Researcher: The target is a bacterial Dabb family protein and the binder is a nanobody, each numbered sequentially along its chain. How does the starting design sit?

Target: MIYHQVRLALRPDAPADQVQHVLGLMRELGDKLDVVEYHLVGRDLSDDFEYGAIYALKDVDAYRTYMYDPLHRQIDSLGLPLVANMTSHDLTDDPDPEIDAKIAQVHSDRFTDHPELLDLVGGLGSYEGSGVPDGDAPKSA

Starting nanobody: QVQLVESGGGLVQVGGSLRLSCVVSGSINVLLKVGWYRQAPGKRREMVADIFIGGNANYAGSVKGRFTISRDNAKKTSYLQMNNVKPEDTGVYYCRLNFFGTYWGQGTQVTVSS

Modelled complex:
């Protein structure tokens, strides 16, 4: 299983109706796709983020199907302009020692296939990705 | 599959300047966040600077105002300009890439001599 998690901090000027529309699309994506075994789209109860989502995916093939769905791309196009900061975190119990490289390859392929995503992600103030620790050094603020 | 290659390390006099480069090659085509870390003998590896794909940069307090991190997305390269170097800047400098995973270079030695 791969549990794909996102945490979202909105821009101060993000229109509330557009935010609720995108959250609705995120729920619809979880309902639509058979490869999503569980999903949650809701409030993040931290001081730093406002909303988040979890999508449970069986394996890397399911992860790729989820990432490549046209609705996921629509969510990116409508949603990323509303976001100031986000995190993307994958948690897994899969014993494959190369699963992190395979997940990274899904994202690399997706940026190659849809280069407009580069501009959308570049508009974020920050984007913390991966389920891999930063090593021994602290992150900068 | 993914390689980070540091270059530009060496011997530099106190108060001098040095420019480090990190070239990313392989299957990753987007440098989401690139950073520079350093390790002095007997010390833990510490963050020096990082830069997000959108251009926001962060610095350790000990190097702020002296070092500048930059990036060239087309060349998949990060640069660390080290100005007014001090003996405490001596160490092995590692490039780090964050892209749905963490990747490290092998490091390049910087030695500041008086």
């Amino acid at each position: 299983m791969i549990y794909h998690q996102v945490r979202l901090a909105l821009r101060p000027d993000a229109p509330a109706d557009q935010v609720q529309h995108v959250l609705g699309l995120m729920r619809e994506l979880g309902d639509k796709l058979d490869v999503v075994e569980y999903h949650l789209v809701g409030r993040d109860l931290s001081d730093d983020f406002e909303y988040g989502a979890i999508y449970a995916l069986k394996d890397v093939d399911a992860y790729r199907t989820y990432m490549y769905d046209p609705l996921h791309r629509q969510i990116d196009s409508l949603g990323l302009p509303l976001v100031a900061n986000m995190t993307s975190h994958d948690l897994t119990d899969d014993p494959d020692p190369e699963i992190d490289a395979k997940i990274a390859q899904v994202h690399s392929d997706r940026f190659t296939d849809h280069p407009e995503l580069l501009d959308l992600v570049g508009g974020l103030g920050s984007y913390e990705g991966s389920g891999v620790p930063d090593g021994d050094a602290p992150k900068s603020a | 599959q993914v390689q980070l290659v540091e270059s530009g390390g060496g011997l530099v006099q106190v108060g001098g300047s040095l420019r480090l480069s990190c070239v990313v090659s392989g299957s990753i085509n987007v440098l989401l966040k690139v950073g520079w870390y350093r390790q002095a003998p007997g010390k833990r590896r510490e963050m020096v600077a990082d830069i997000f794909i959108g251009g926001n940069a962060n610095y350790a307090g000990s190097v702020k105002g002296r070092f500048t991190i930059s990036r060239d997305n087309a060349k998949k390269t990060s640069y660390l300009q080290m100005n007014n170097v001090k003996p405490e800047d001596t160490g092995v400098y590692y490039c780090r890439l964050n892209f749905f995973g963490t990747y490290w270079g092998q490091g390049t030695q910087v030695t500041v001599s008086s």

Modeller: Every structure and binding effect here is computed, not measured. In CDR1, Ser27 and Asn29 hydrogen-bond to a target helix bearing Gln105, Ser108 and Thr112. In CDR3, Phe99 and Phe100 pack around target His107, while CDR2's Phe52 lies against target Leu124, Ser126 and Tyr127.

Researcher: The first trial changes threonine 102 to aspartate in CDR3. Does it hold the target more tightly?

Modeller: Seemingly not; the predicted grip stays similar. Aspartate rests on target Val132, which threonine only grazed, but binder Asn29 and Asn56 lose hydrogen bonds. We keep the starting design.

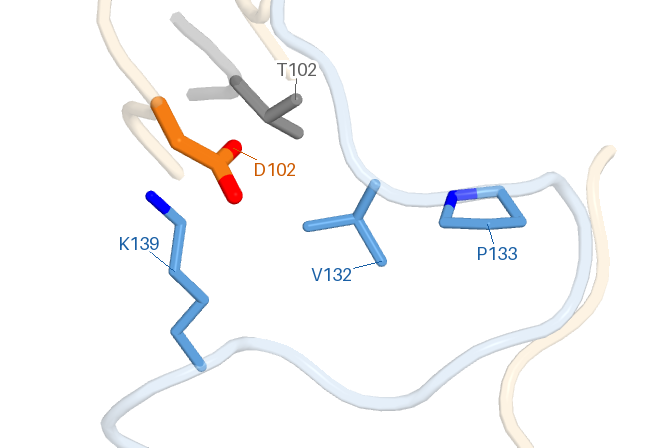
Threonine 102 to aspartate near target Val132 and Pro133, with the old side chain gray, the new orange and the target blue. Throughout, dashed lines are the polar contacts of just the one model drawn; some don't hold up in repeat predictions, and the text doesn't count them.

Researcher: Should asparagine 29 to leucine be avoided?

Modeller: Yes, predicted binding drops, and no reliable pose emerges. Leucine cannot replace asparagine's hydrogen bonds to target Ser108 and Thr112, although the previous trial lost those without cost, so the explanation is incomplete.

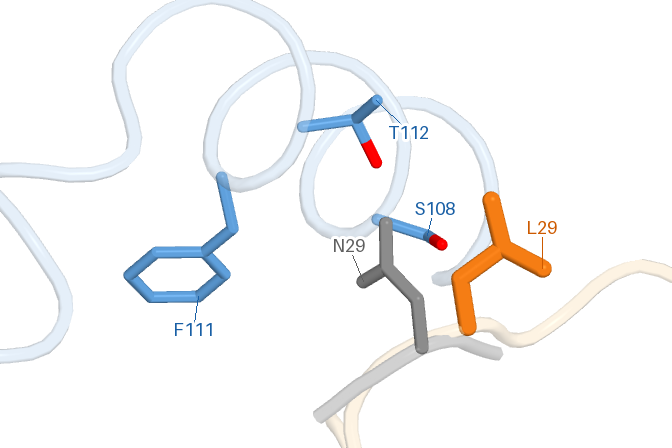
Asparagine 29 to leucine near target Ser108, Phe111 and Thr112.

Researcher: Any penalty from asparagine 29 to serine with phenylalanine 99 to tyrosine?

Modeller: Yes, a large predicted penalty, with the placement uncertain. Serine shortens a hydrogen-bonding side chain, and tyrosine adds a hydroxyl where the ring meets target Ala104, His107, Ser108 and Phe111. Either could be responsible.

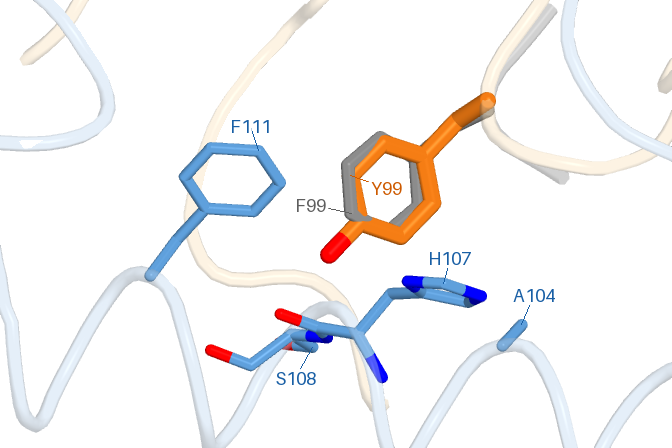
Phenylalanine 99 to tyrosine near target His107 and Phe111.

Researcher: Does phenylalanine 99 to threonine with phenylalanine 100 to asparagine gain or lose affinity?

Modeller: It loses much of its predicted affinity and has no dependable pose. Small polar side chains probably cannot replace two rings covering target His107, Phe111 and Tyr127.

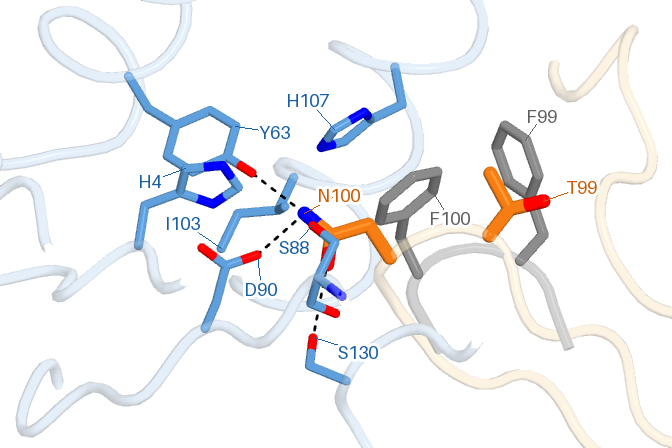
Phenylalanine 99 to threonine and phenylalanine 100 to asparagine near target Ile103 and His107.

Researcher: What do asparagine 29 to tyrosine and threonine 102 to serine do to the grip?

Modeller: They weaken it in the prediction, leaving the pose unsettled. Tyrosine may be awkward where asparagine bonded to the target helix, but serine's share is unknown. The starting design still leads.

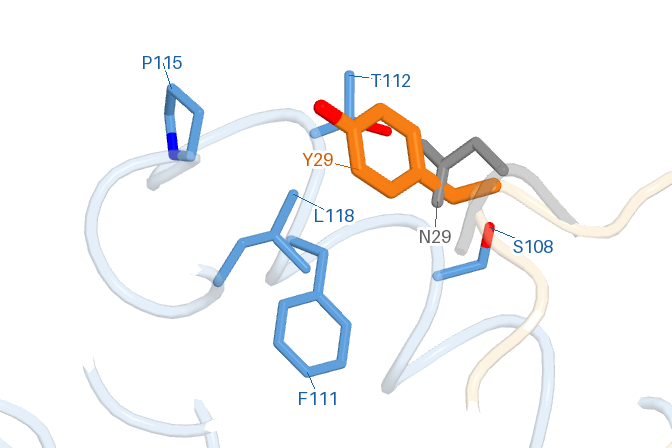
Asparagine 29 to tyrosine near target Ser108, Phe111 and Thr112.

Researcher: Does phenylalanine 100 to tryptophan with threonine 102 to serine weaken or strengthen binding?

Modeller: It strengthens predicted binding, making this the best design so far. Tryptophan retains phenylalanine's contacts with target His107 and Tyr127, adds Ala104, Phe111 and Ser130, and hydrogen-bonds to Ser88 and His107. Serine settles against target Val132. The larger ring, with its NH donor, is a plausible cause, though the pair shares the credit.

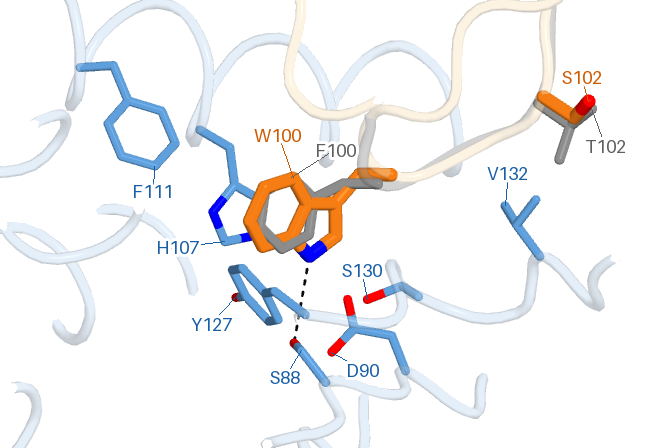
Phenylalanine 100 to tryptophan and threonine 102 to serine near target His107, Tyr127 and Val132.

Researcher: On that design, does serine 27 to threonine hold on more tightly?

Modeller: Seemingly yes, by the prediction, so it carries forward. Threonine preserves serine's hydrogen bonds to target Gln105 and Ser108 and adds a backbone-mediated one to Gln105. Its branching may steady the loop, although binder Lys33 loses a salt bridge to target Asp134.

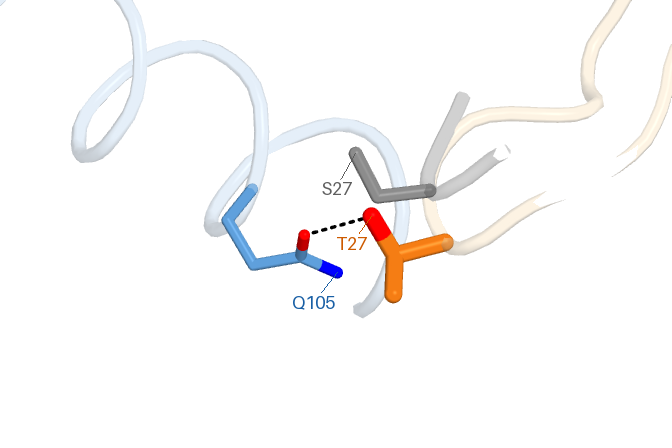
Serine 27 to threonine beside target Gln105.

Researcher: Should we avoid asparagine 98 to methionine in CDR3?

Modeller: No, it boosts predicted binding and joins the best design so far. Asparagine touched target Val132 and hydrogen-bonded to the Pro133 backbone; methionine packs against both, and binder Trp100 now reaches target Ile103. A flexible, nonpolar side chain apparently suits this hydrophobic stretch of loop.

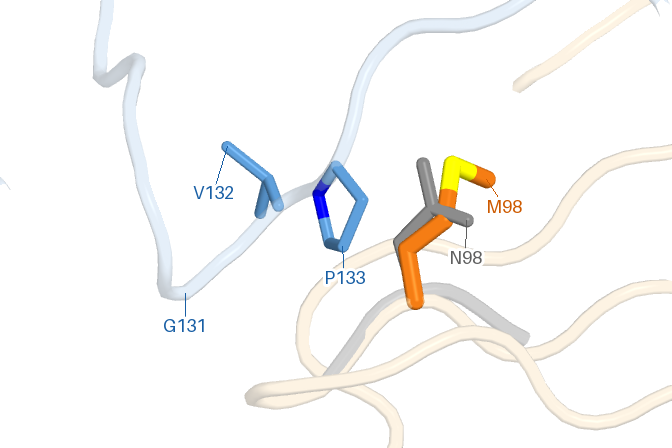
Asparagine 98 to methionine beside target Val132 and Pro133.

Researcher: Is there a cost to phenylalanine 99 to tyrosine with glycine 101 to proline?

Modeller: Yes, a heavy predicted cost, with no trustworthy pose. Glycine only brushed the target, but proline's rigidity could disturb the neighboring backbone hydrogen bonds to target Gly131. Tyrosine 99 is also suspect, having featured in an earlier loss.

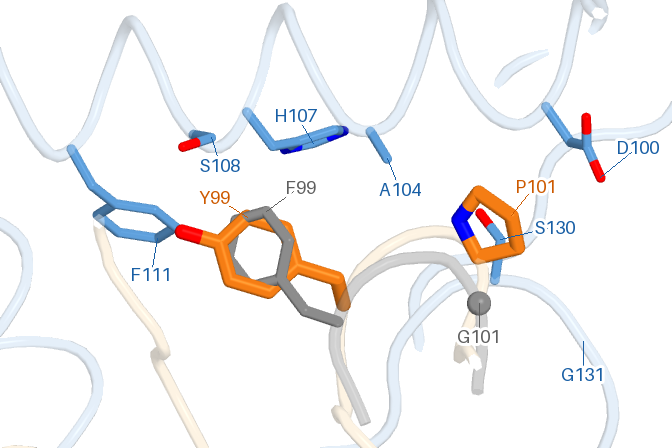
Phenylalanine 99 to tyrosine and glycine 101 to proline near target His107, Phe111 and Gly131.

Researcher: Does tryptophan 100 to leucine gain or lose affinity?

Modeller: Predicted affinity falls sharply, and the pose becomes uncertain. Tryptophan bridged the target's helix, around Ile103 and His107, and its loop at Ser130 and Gly131. This lone mutation suggests that hydrophobicity is insufficient without a broad aromatic ring.

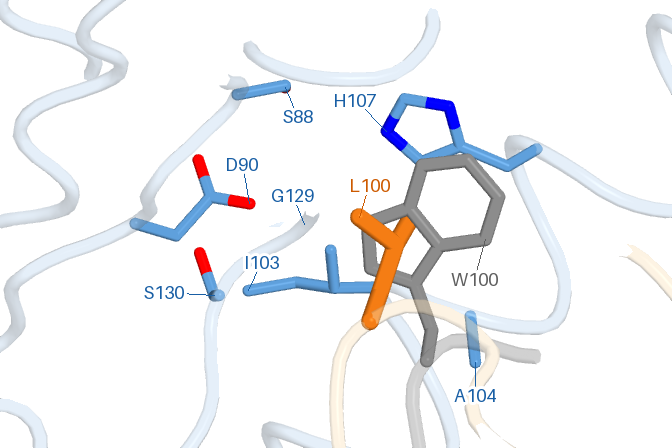
Tryptophan 100 to leucine near target Ile103, His107 and Ser130.

Researcher: Do isoleucine 53 to valine and tyrosine 103 to asparagine loosen or tighten the grip?

Modeller: They loosen the modelled grip greatly. Valine keeps isoleucine's contact with target Leu118, while asparagine loses tyrosine's faint touch on target Ala104. The binder shifts, and its Leu32 and Lys33 leave target Val132. The small local changes hardly explain so large a loss.

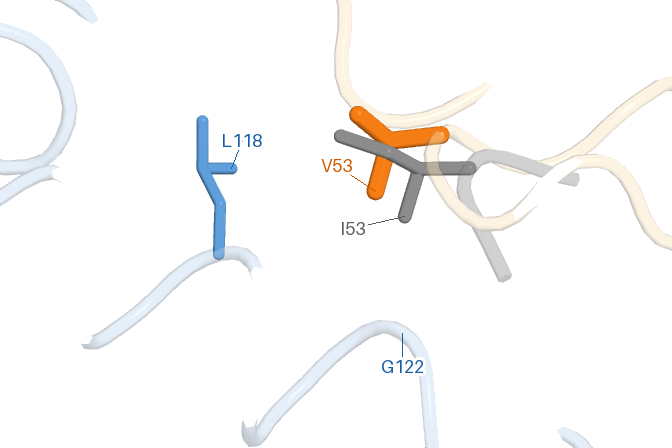
Isoleucine 53 to valine beside target Leu118 and Gly122.

Researcher: How does binding respond to methionine 98 to histidine, phenylalanine 99 to serine and tryptophan 100 to glutamine?

Modeller: It is predicted to weaken severely, with no clear placement. Three hydrophobic residues covering target Val132, Pro133, His107 and Phe111 turn polar together, probably dismantling the interface's core.

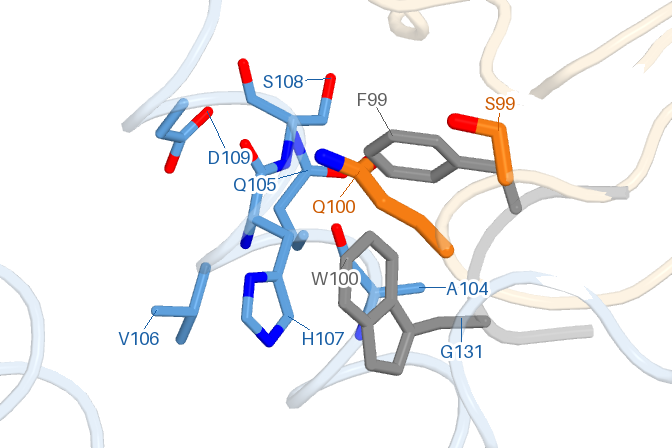
Phenylalanine 99 to serine and tryptophan 100 to glutamine near target His107 and Gly131, with the designs superimposed.

Researcher: Does glycine 54 to leucine in CDR2 hold on more tightly?

Modeller: Seemingly not; the predicted grip loosens. Leucine presses on target Gly122, which glycine merely skimmed, and binder Ile53 gains contacts, but binder Phe52 loses its own with Gly122. The loop may need glycine's small size or flexibility.

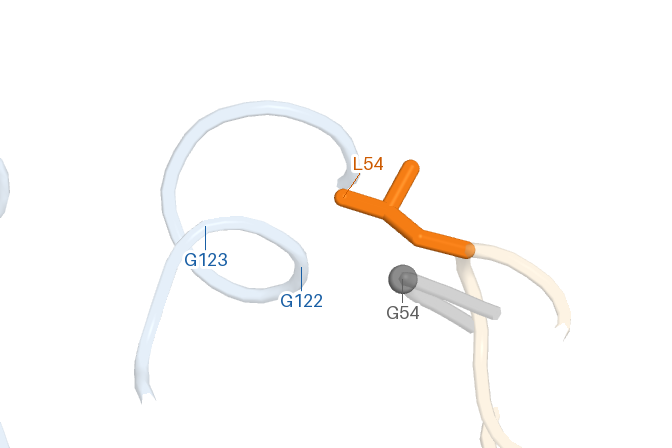
Glycine 54 to leucine beside target Gly122 and Gly123.

Researcher: Should threonine 27 to glutamate be avoided?

Modeller: Yes, modelled binding drops. The backbone-mediated bond to target Ser108 survives, but the bonds to Gln105 disappear. A long, charged side chain seems to fit there less well than a short one with a hydroxyl.

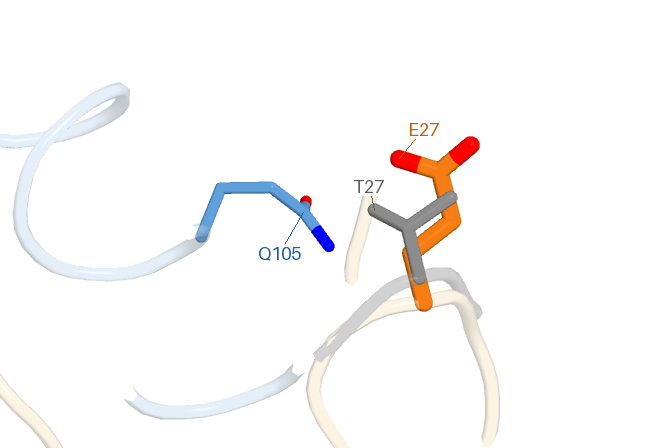
Threonine 27 to glutamate beside target Gln105.

Researcher: Any penalty from valine 30 to histidine, isoleucine 53 to valine and alanine 57 to threonine?

Modeller: None; they bring a predicted bonus and give the best design so far. Histidine keeps valine's packing on target Phe111 and Leu118 and adds hydrogen bonds to Ser108 and Thr112. Binder Val53 still meets target Leu118, and position 57 makes no lasting contact before or after. Histidine's polar ring is the likeliest contributor, though it is not isolated. Valine 53 is tolerated here, which casts suspicion on asparagine 103 in the earlier loss.

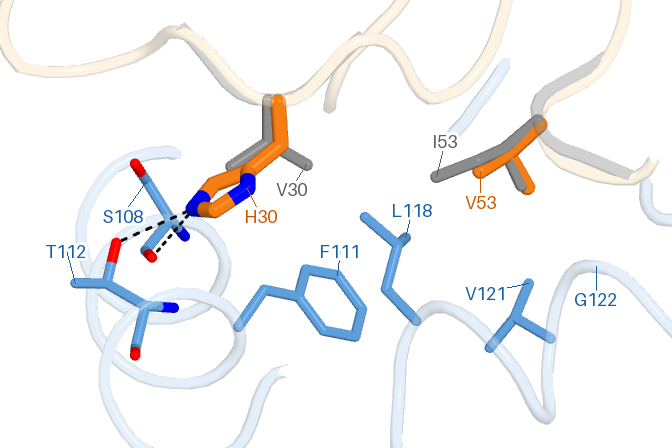
Valine 30 to histidine and isoleucine 53 to valine near target Phe111, Thr112 and Leu118.

Researcher: Does histidine 30 to aspartate with glycine 54 to tyrosine gain or lose affinity?

Modeller: It loses heavily in the prediction, without a convincing pose. Aspartate replaces the ring with a negative charge beside hydrophobic target Phe111 and Leu118, while tyrosine again brings bulk to position 54. Both could hurt.

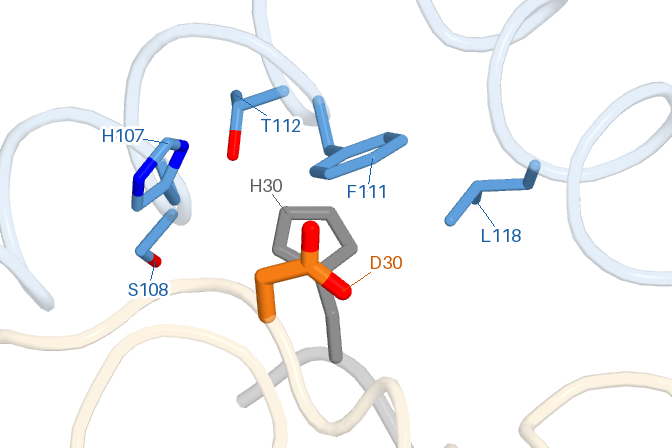
Histidine 30 to aspartate near target Phe111, Thr112 and Leu118.

Researcher: What happens to the grip with phenylalanine 99 to isoleucine and tyrosine 103 to tryptophan?

Modeller: The predicted grip weakens greatly, and the binder changes position. Residue 99 leaves target His107, Ser108 and Phe111 for Tyr127, Glu128 and Gly129, while tryptophan lies against target Ala101 and Ala104. The lost ring or the added bulk may displace CDR3.

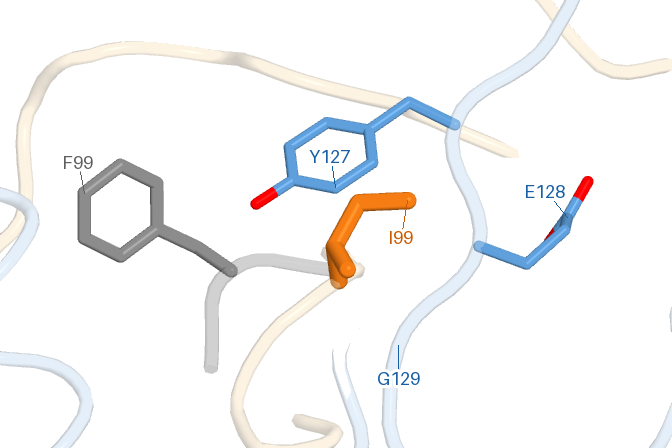
Phenylalanine 99 to isoleucine near target Tyr127, Glu128 and Gly129, with the designs superimposed.

Researcher: Does isoleucine 28 to phenylalanine weaken or strengthen binding?

Modeller: It weakens predicted binding. The ring extends isoleucine's contact with target Ala104 to Gln105 and Ser108, but binder Thr27 loses its hydrogen bonds to Gln105. The extra packing apparently does not repay that loss.

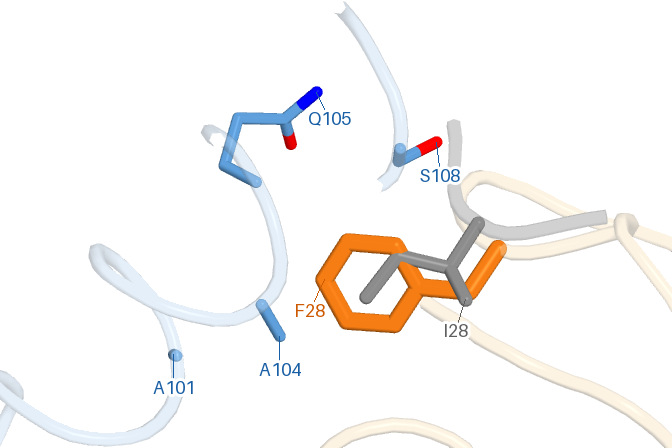
Isoleucine 28 to phenylalanine near target Ala104, Gln105 and Ser108.

Researcher: Which design is best overall?

Modeller: The one carrying Thr27, His30, Val53, Thr57, Met98, Trp100 and Ser102. It has a confidently modelled interface and is predicted to bind far better than the start.

Final nanobody: QVQLVESGGGLVQVGGSLRLSCVVSGTINHLLKVGWYRQAPGKRREMVADIFVGGNTNYAGSVKGRFTISRDNAKKTSYLQMNNVKPEDTGVYYCRLMFWGSYWGQGTQVTVSS

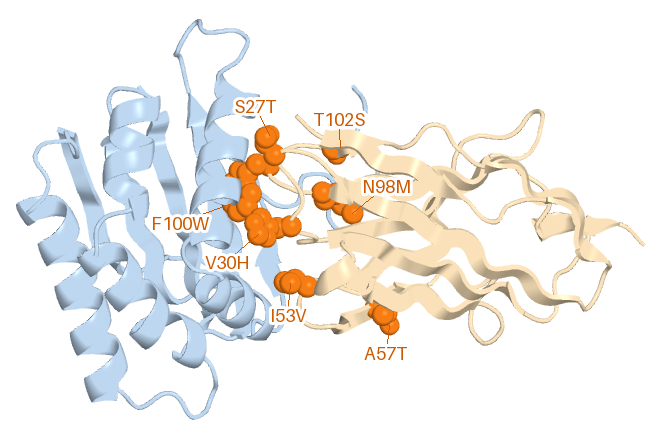
The final complex, with the target pale blue, the binder pale orange and side chains differing from the start as orange spheres.

Researcher: What does this target want from a binder?

Modeller: The predictions favor an aromatic CDR3 core, with Phe99 and Trp100 against target His107 and Phe111 and their backbone bonded to target Gly131. Beside them, nonpolar Met98 covers target Val132 and Pro133. In CDR1, they favor Thr27's short hydroxyl side chain at target Gln105, and probably His30, which both packs and hydrogen-bonds around target Phe111 and Thr112. In CDR2, valine or isoleucine at 53 meets target Leu118.

They disfavor leucine at 29 or 100, glutamate at 27, and extra bulk at 28 or 54. Every variant replacing Phe99 or Tyr103 also fares much worse, though always alongside other mutations. Added contacts do not reliably help, particularly when a neighboring residue loses its own.